The target is a putative transcriptional regulator from Actinomycetes.

Target sequence: MRSFGELEARVMTSLWEADRPATVHEVVADLGERKAVAYTTVITVLERLRNKGWVSRSREGRSYRYATTATEHEYSAHLMSQVLEEAPDRSAALLSFAGQLEASELRALLDALGVESEGDGGSRE

Starting nanobody, numbered sequentially along the chain: QLQLVESGGGLVQAGGSMRLSCAASRNIFLYNMGWHRQAPGKQRELVAKIVFGYIDYADSVKGRFTISRDNTKNTVYLQMNSLKVEDTAVYYCAAVDGDDETEYWGQGTQVTVSS

Every structure and outcome described here was computed, not measured.

The first round made the CDR3 substitution E101G and gave a predicted gain. The glutamate had formed a salt bridge with target R48 and rested against target N51 and K52, whereas glycine only grazed K52. Giving up contacts does not explain an improvement, though the loop may have settled more easily without the side chain. This variant became the reference, the design against which further changes were judged.

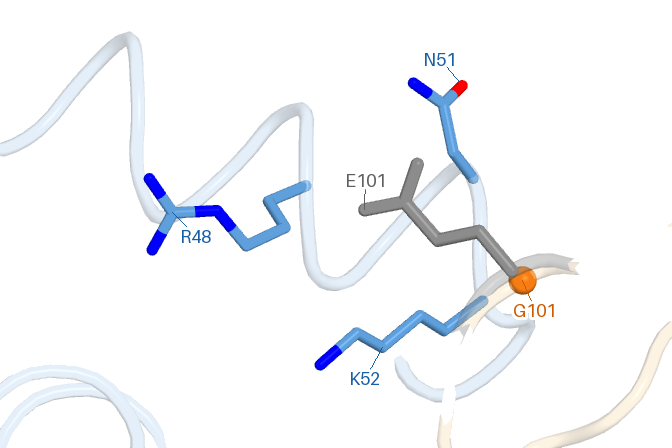
E101G beside target R48, N51 and K52, with the old side chain in gray, the new residue in orange and the target's residues in blue. Dashes in these pictures mark polar contacts in a single prediction; a bond that most other predictions lack is treated as absent in the text.

Next, N32A in CDR1 and D99G in CDR3 together brought a predicted gain. N32 had hydrogen-bonded to the backbone of target K52 and lain against target G53, residues that alanine hardly reached. Position 99 gave up contact with target R2 but kept its backbone hydrogen bond to target K52, and binder L30 picked up target H78. Neither substitution can be credited alone, and both were carried forward.

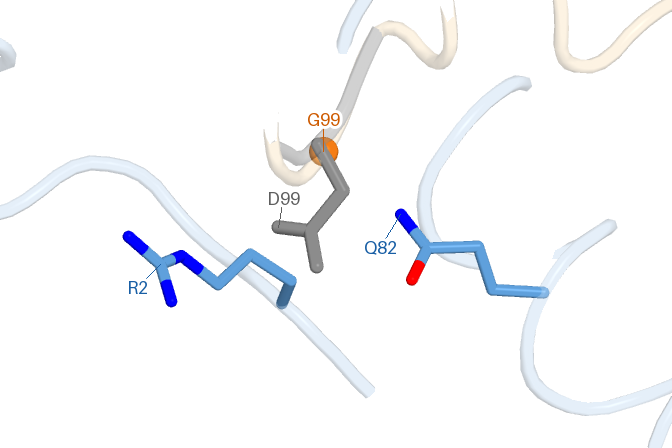
D99G, shown with target R2 and Q82.

D97T, in CDR3, produced a large predicted loss. The aspartate had only brushed target K52, yet with threonine the nanobody could not be placed reliably on the target. So faint a contact cannot account for this, and D97 may instead help shape the loop. The aspartate stayed.

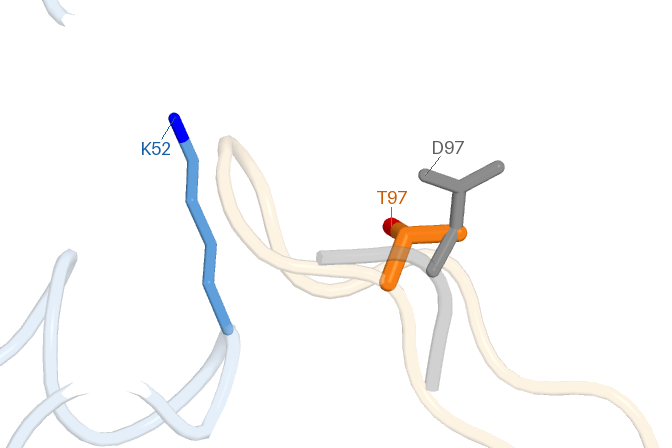
D97T near target K52, with the variant laid onto the earlier design's pose.

In CDR2, F52K yielded a predicted gain. Phenylalanine had sat against target W54, A70 and E74. Lysine kept those neighbours and also reached target H78, forming a hydrogen bond, while binder F29 left target S81. Its long hydrocarbon stem probably replaced the ring's packing while offering a polar tip to a partly polar, acidic patch. F52K joined the reference.

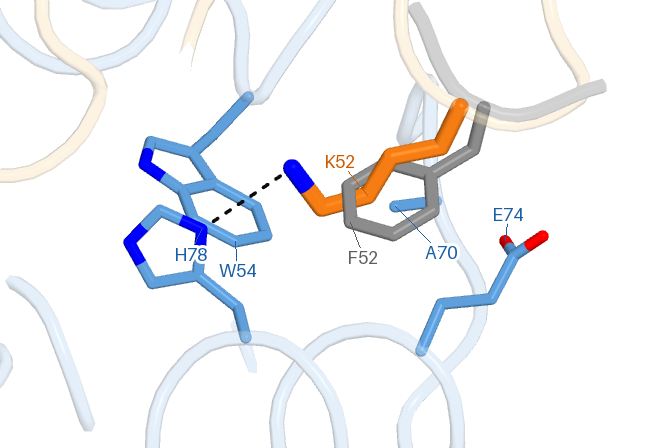
F52K among target W54, A70, E74 and H78.

Shortening a CDR1 side chain with L30V led to a large predicted loss. Leucine had lain along a target helix, touching H78, S81, Q82 and E85, but valine reached only H78 and S81. Among other shifts, binder K52 lost its hydrogen bond to target H78. Leucine's reach seems to matter for seating the loop along this helix, and it was retained.

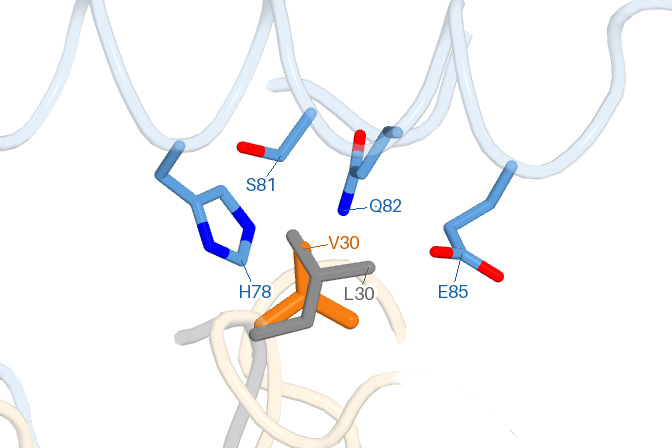
L30V against target H78, S81, Q82 and E85.

The following round tested G98T in CDR3, and the result was a large predicted loss. The glycine backbone had hydrogen-bonded to target W54, while the threonine variant had no dependable binding arrangement. A branched side chain may be hard to fit where the main chain approaches the target so closely. The reference was unchanged.

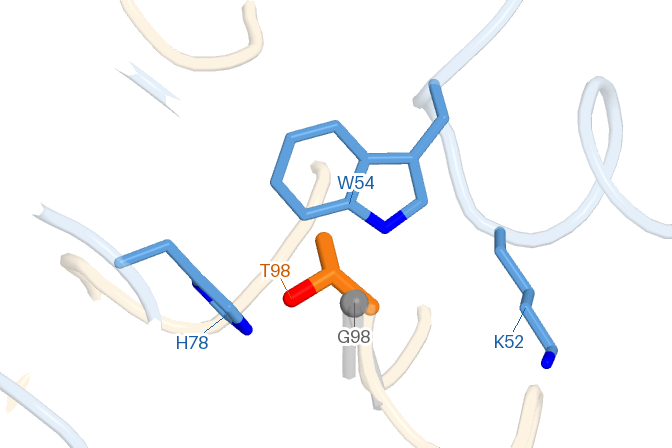
G98T, with target K52, W54 and H78.

One position along, G99A came out as a large predicted loss. Alanine preserved the backbone hydrogen bond to target K52, but binder V96 came away from that lysine, and binder K52 from target E74. Even a methyl group restricts the backbone angles open to glycine, which could have shifted the loop and its neighbours. Glycine was kept.

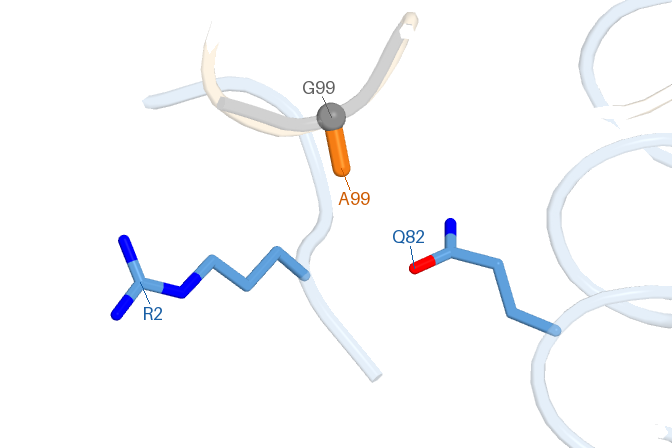
G99A in the vicinity of target R2 and Q82.

Back in CDR1, L30Y registered a large predicted loss. Tyrosine touched target A77, H78 and S81, abandoning leucine's contacts with Q82 and E85. Binder F29 also lost target A77 and H78, and binder N27 lost target E85. Taken with valine, this suggests that the site selects for leucine's shape, since both a smaller and a larger residue missed the far part of the helix. L30 remained.

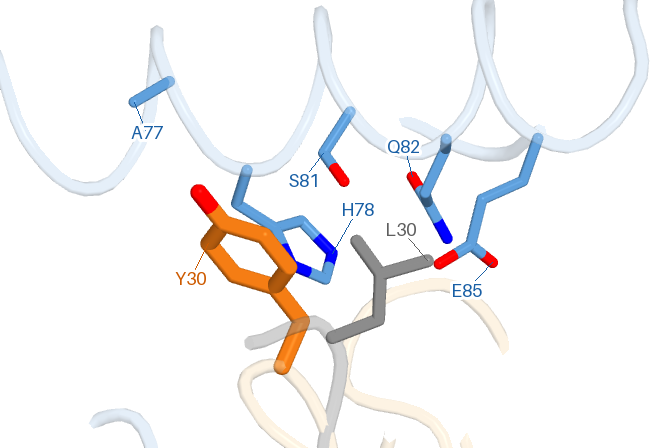
L30Y alongside target A77, H78, S81, Q82 and E85.

With N27H, also in CDR1, came a large predicted loss. Asparagine had rested against target E85, which the histidine ring scarcely touched. The bulkier, stiffer side chain may fit this spot poorly, although so small a change in contacts does not fully explain the size of the effect. The substitution was dropped.

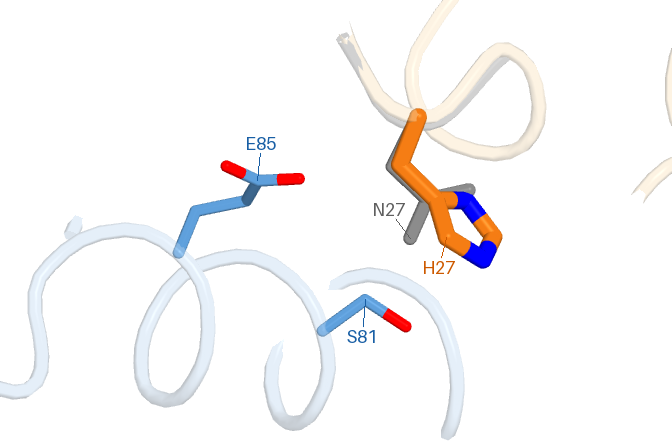
N27H next to target S81 and E85.

The CDR2 substitution G53E resulted in a large predicted loss. Glycine had lightly touched target T69 and E74, and glutamate found no lasting partner. Binder N27 and F29 lost their contacts on the target helix, and binder K49 ended up near the like-charged target R50. Repulsion from target E74 is conceivable, but simply adding a side chain may have disturbed the turn. The reference kept G53.

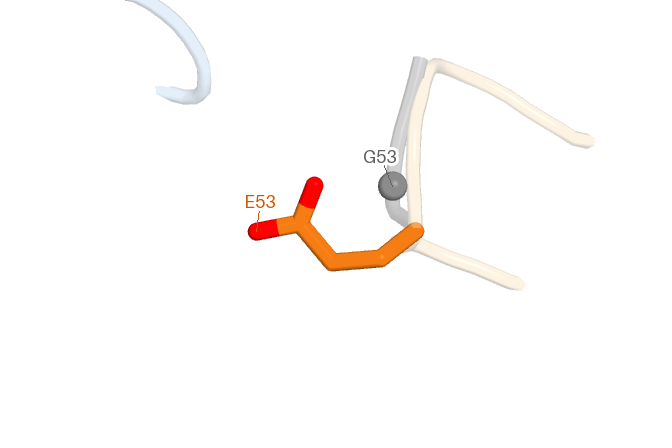
G53E, with the old binder laid onto the new pose and no target residue close enough to draw.

Another round placed N27R in CDR1, for a predicted loss. Arginine kept asparagine's contact with target E85 and added a salt bridge to it, but also came up against the positively charged target R90. Meanwhile binder V51 left target T69, and binder K52 no longer packed against target E74 and H78. Repulsion and the loosened CDR2 plausibly outweighed the new ion pair, and N27 stayed.

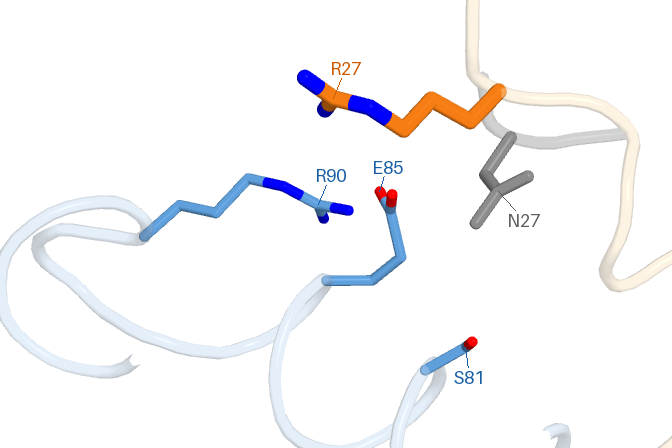
N27R with target S81, E85 and R90.

V51R, in CDR2, gave a large predicted loss. Valine had leaned on target T69. Arginine went instead to target G53 and W54 and hydrogen-bonded to target H78, while binder N27 and F29 lost their helix contacts. New contacts from binder V96 and E103 to target N51 apparently did not compensate. The long side chain may have intruded on a site already well occupied, and it was not adopted.

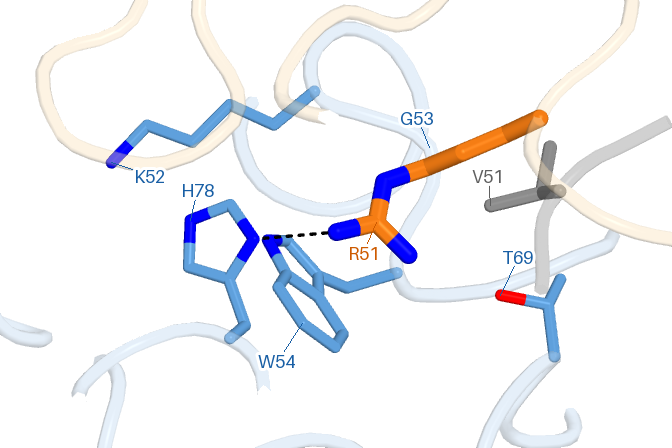
V51R amid target K52, G53, W54, T69 and H78.

Adding a hydroxyl in CDR1 through F29Y left the prediction essentially unchanged. Tyrosine preserved phenylalanine's packing against target A77 and H78 and added a hydrogen bond to the backbone of target E74. That bond may only have repaid the cost of taking the hydroxyl out of water. The reference retained phenylalanine.

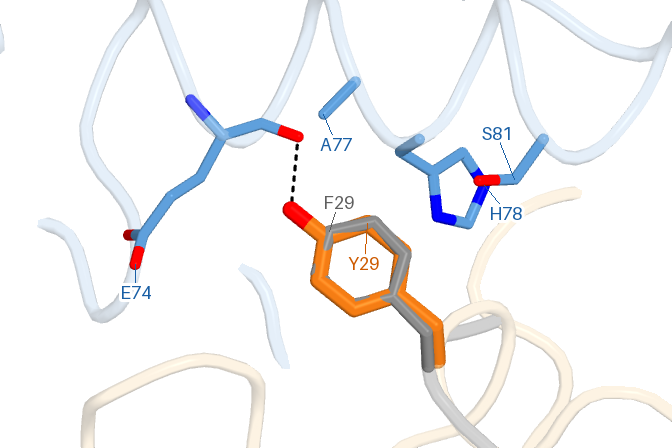
F29Y facing target E74, A77, H78 and S81.

At the same position, F29H showed a predicted loss. Histidine left target A77 and H78 to touch and hydrogen-bond with target S81, and binder V51 and K52 also lost some of their earlier packing. Since tyrosine was tolerated, the useful feature is probably a six-membered aromatic ring against the helix, which the smaller, more polar histidine did not reproduce. F29 was kept.

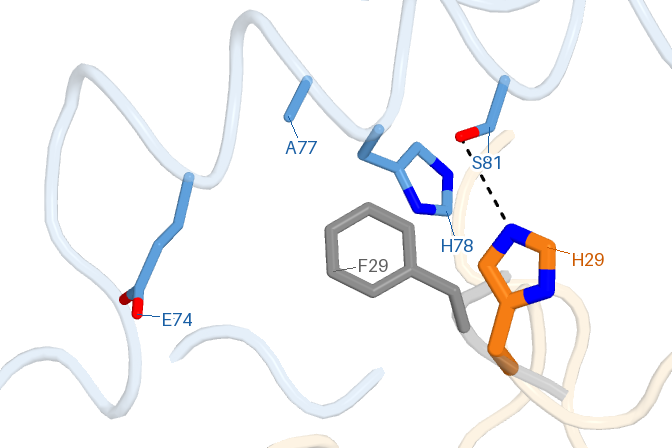
F29H, drawn with target E74, A77, H78 and S81.

In CDR3, G98S met with a predicted loss. Serine maintained the backbone hydrogen bond to target W54, packed against that residue and bonded to the backbone of target K52. Elsewhere contacts were reshuffled, with binder N27, K52 and V96 parting from target E85, E74 and K52, respectively. Serine cost less than threonine, consistent with a position that suffers more as the side chain grows. Glycine stayed in place.

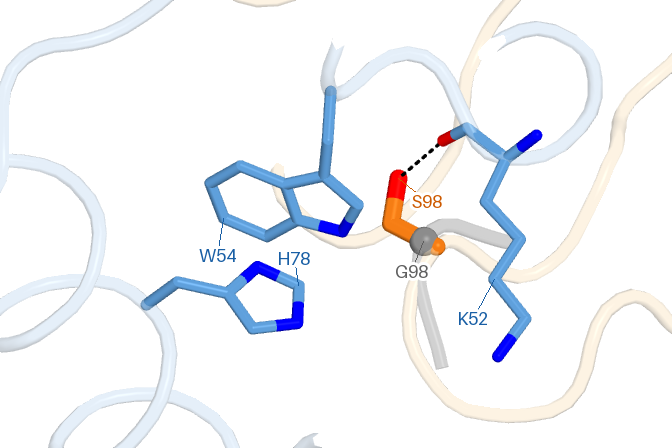
G98S beside target K52, W54 and H78.

For V96Y, near the start of CDR3, the outcome was a large predicted loss. Valine had nestled against target K52, but no trustworthy complex emerged with tyrosine. There were thus no new contacts to interpret, though the ring may be too big for the space. The reference kept valine.

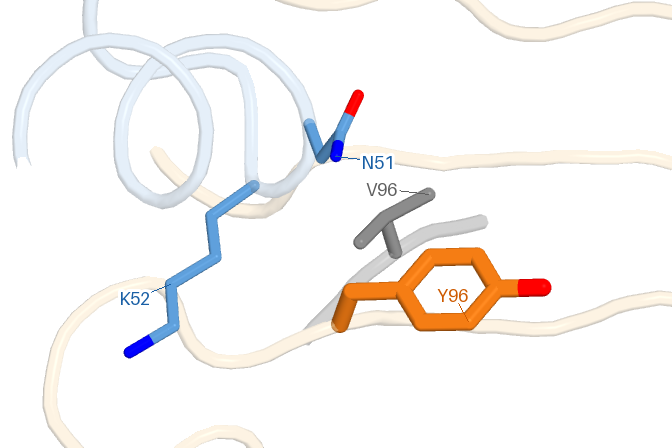
V96Y near target N51 and K52.

Introducing a positive charge into CDR2 with G53K caused a large predicted loss. Where glycine had skimmed target T69 and E74, lysine only skimmed E74, and binder N27, V51 and K52 lost target E85, T69 and E74, respectively. Because opposite charges both fared poorly here, glycine's small size or backbone freedom is a likelier explanation than electrostatics. The substitution was set aside.

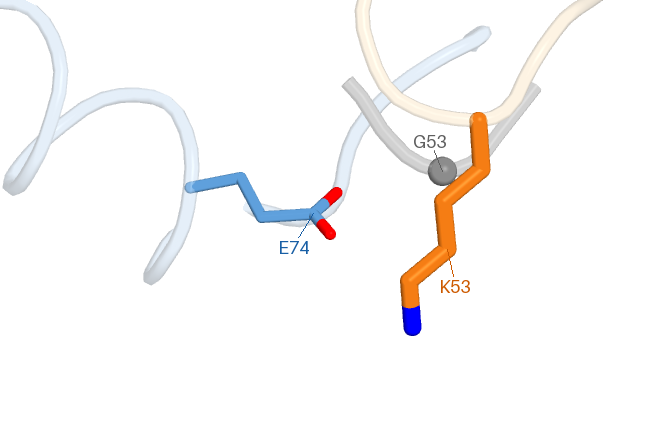
G53K, shown with target E74.

The best design overall was the reference established in the fourth round. It carried N32A, F52K, D99G and E101G, had a confidently modelled interface, and represented a large predicted gain over the start.

Final sequence: QLQLVESGGGLVQAGGSMRLSCAASRNIFLYAMGWHRQAPGKQRELVAKIVKGYIDYADSVKGRFTISRDNTKNTVYLQMNSLKVEDTAVYYCAAVDGGDGTEYWGQGTQVTVSS

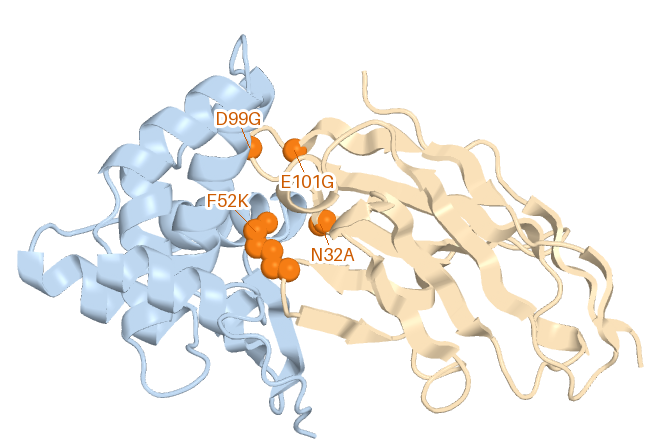
The whole final complex, with the target in pale blue, the binder in pale orange and the side chains that differ from the start as orange spheres.

Against this target, the predictions favor a binder whose CDR1 follows the helix from target A77 to E85. That means leucine at binder position 30 to span target H78, S81, Q82 and E85, phenylalanine or tyrosine at 29 against target A77 and H78, and asparagine at 27 beside target E85. In CDR2, they favor lysine over phenylalanine at 52, lying across target W54, A70 and E74 and bonding to H78, flanked by a compact valine at 51 and glycine at 53. Binder Y54 also covers target S56 and T69, although it was never varied.

In CDR3, the predictions favor small residues: valine at 96 against target K52, glycines at 98 and 99 whose backbones bond to target W54 and K52, and glycine over glutamate at 101. Binder D97 is best kept despite its faint contact, while D100, also never varied, touches target R2. The changes to avoid are side chains at binder 53 and 98, alanine at 99, extra bulk at 27, 51 or 96, histidine at 29, and a smaller or larger replacement for L30. An added hydrogen bond or salt bridge is not favored when it comes at the expense of packing across the rest of the interface.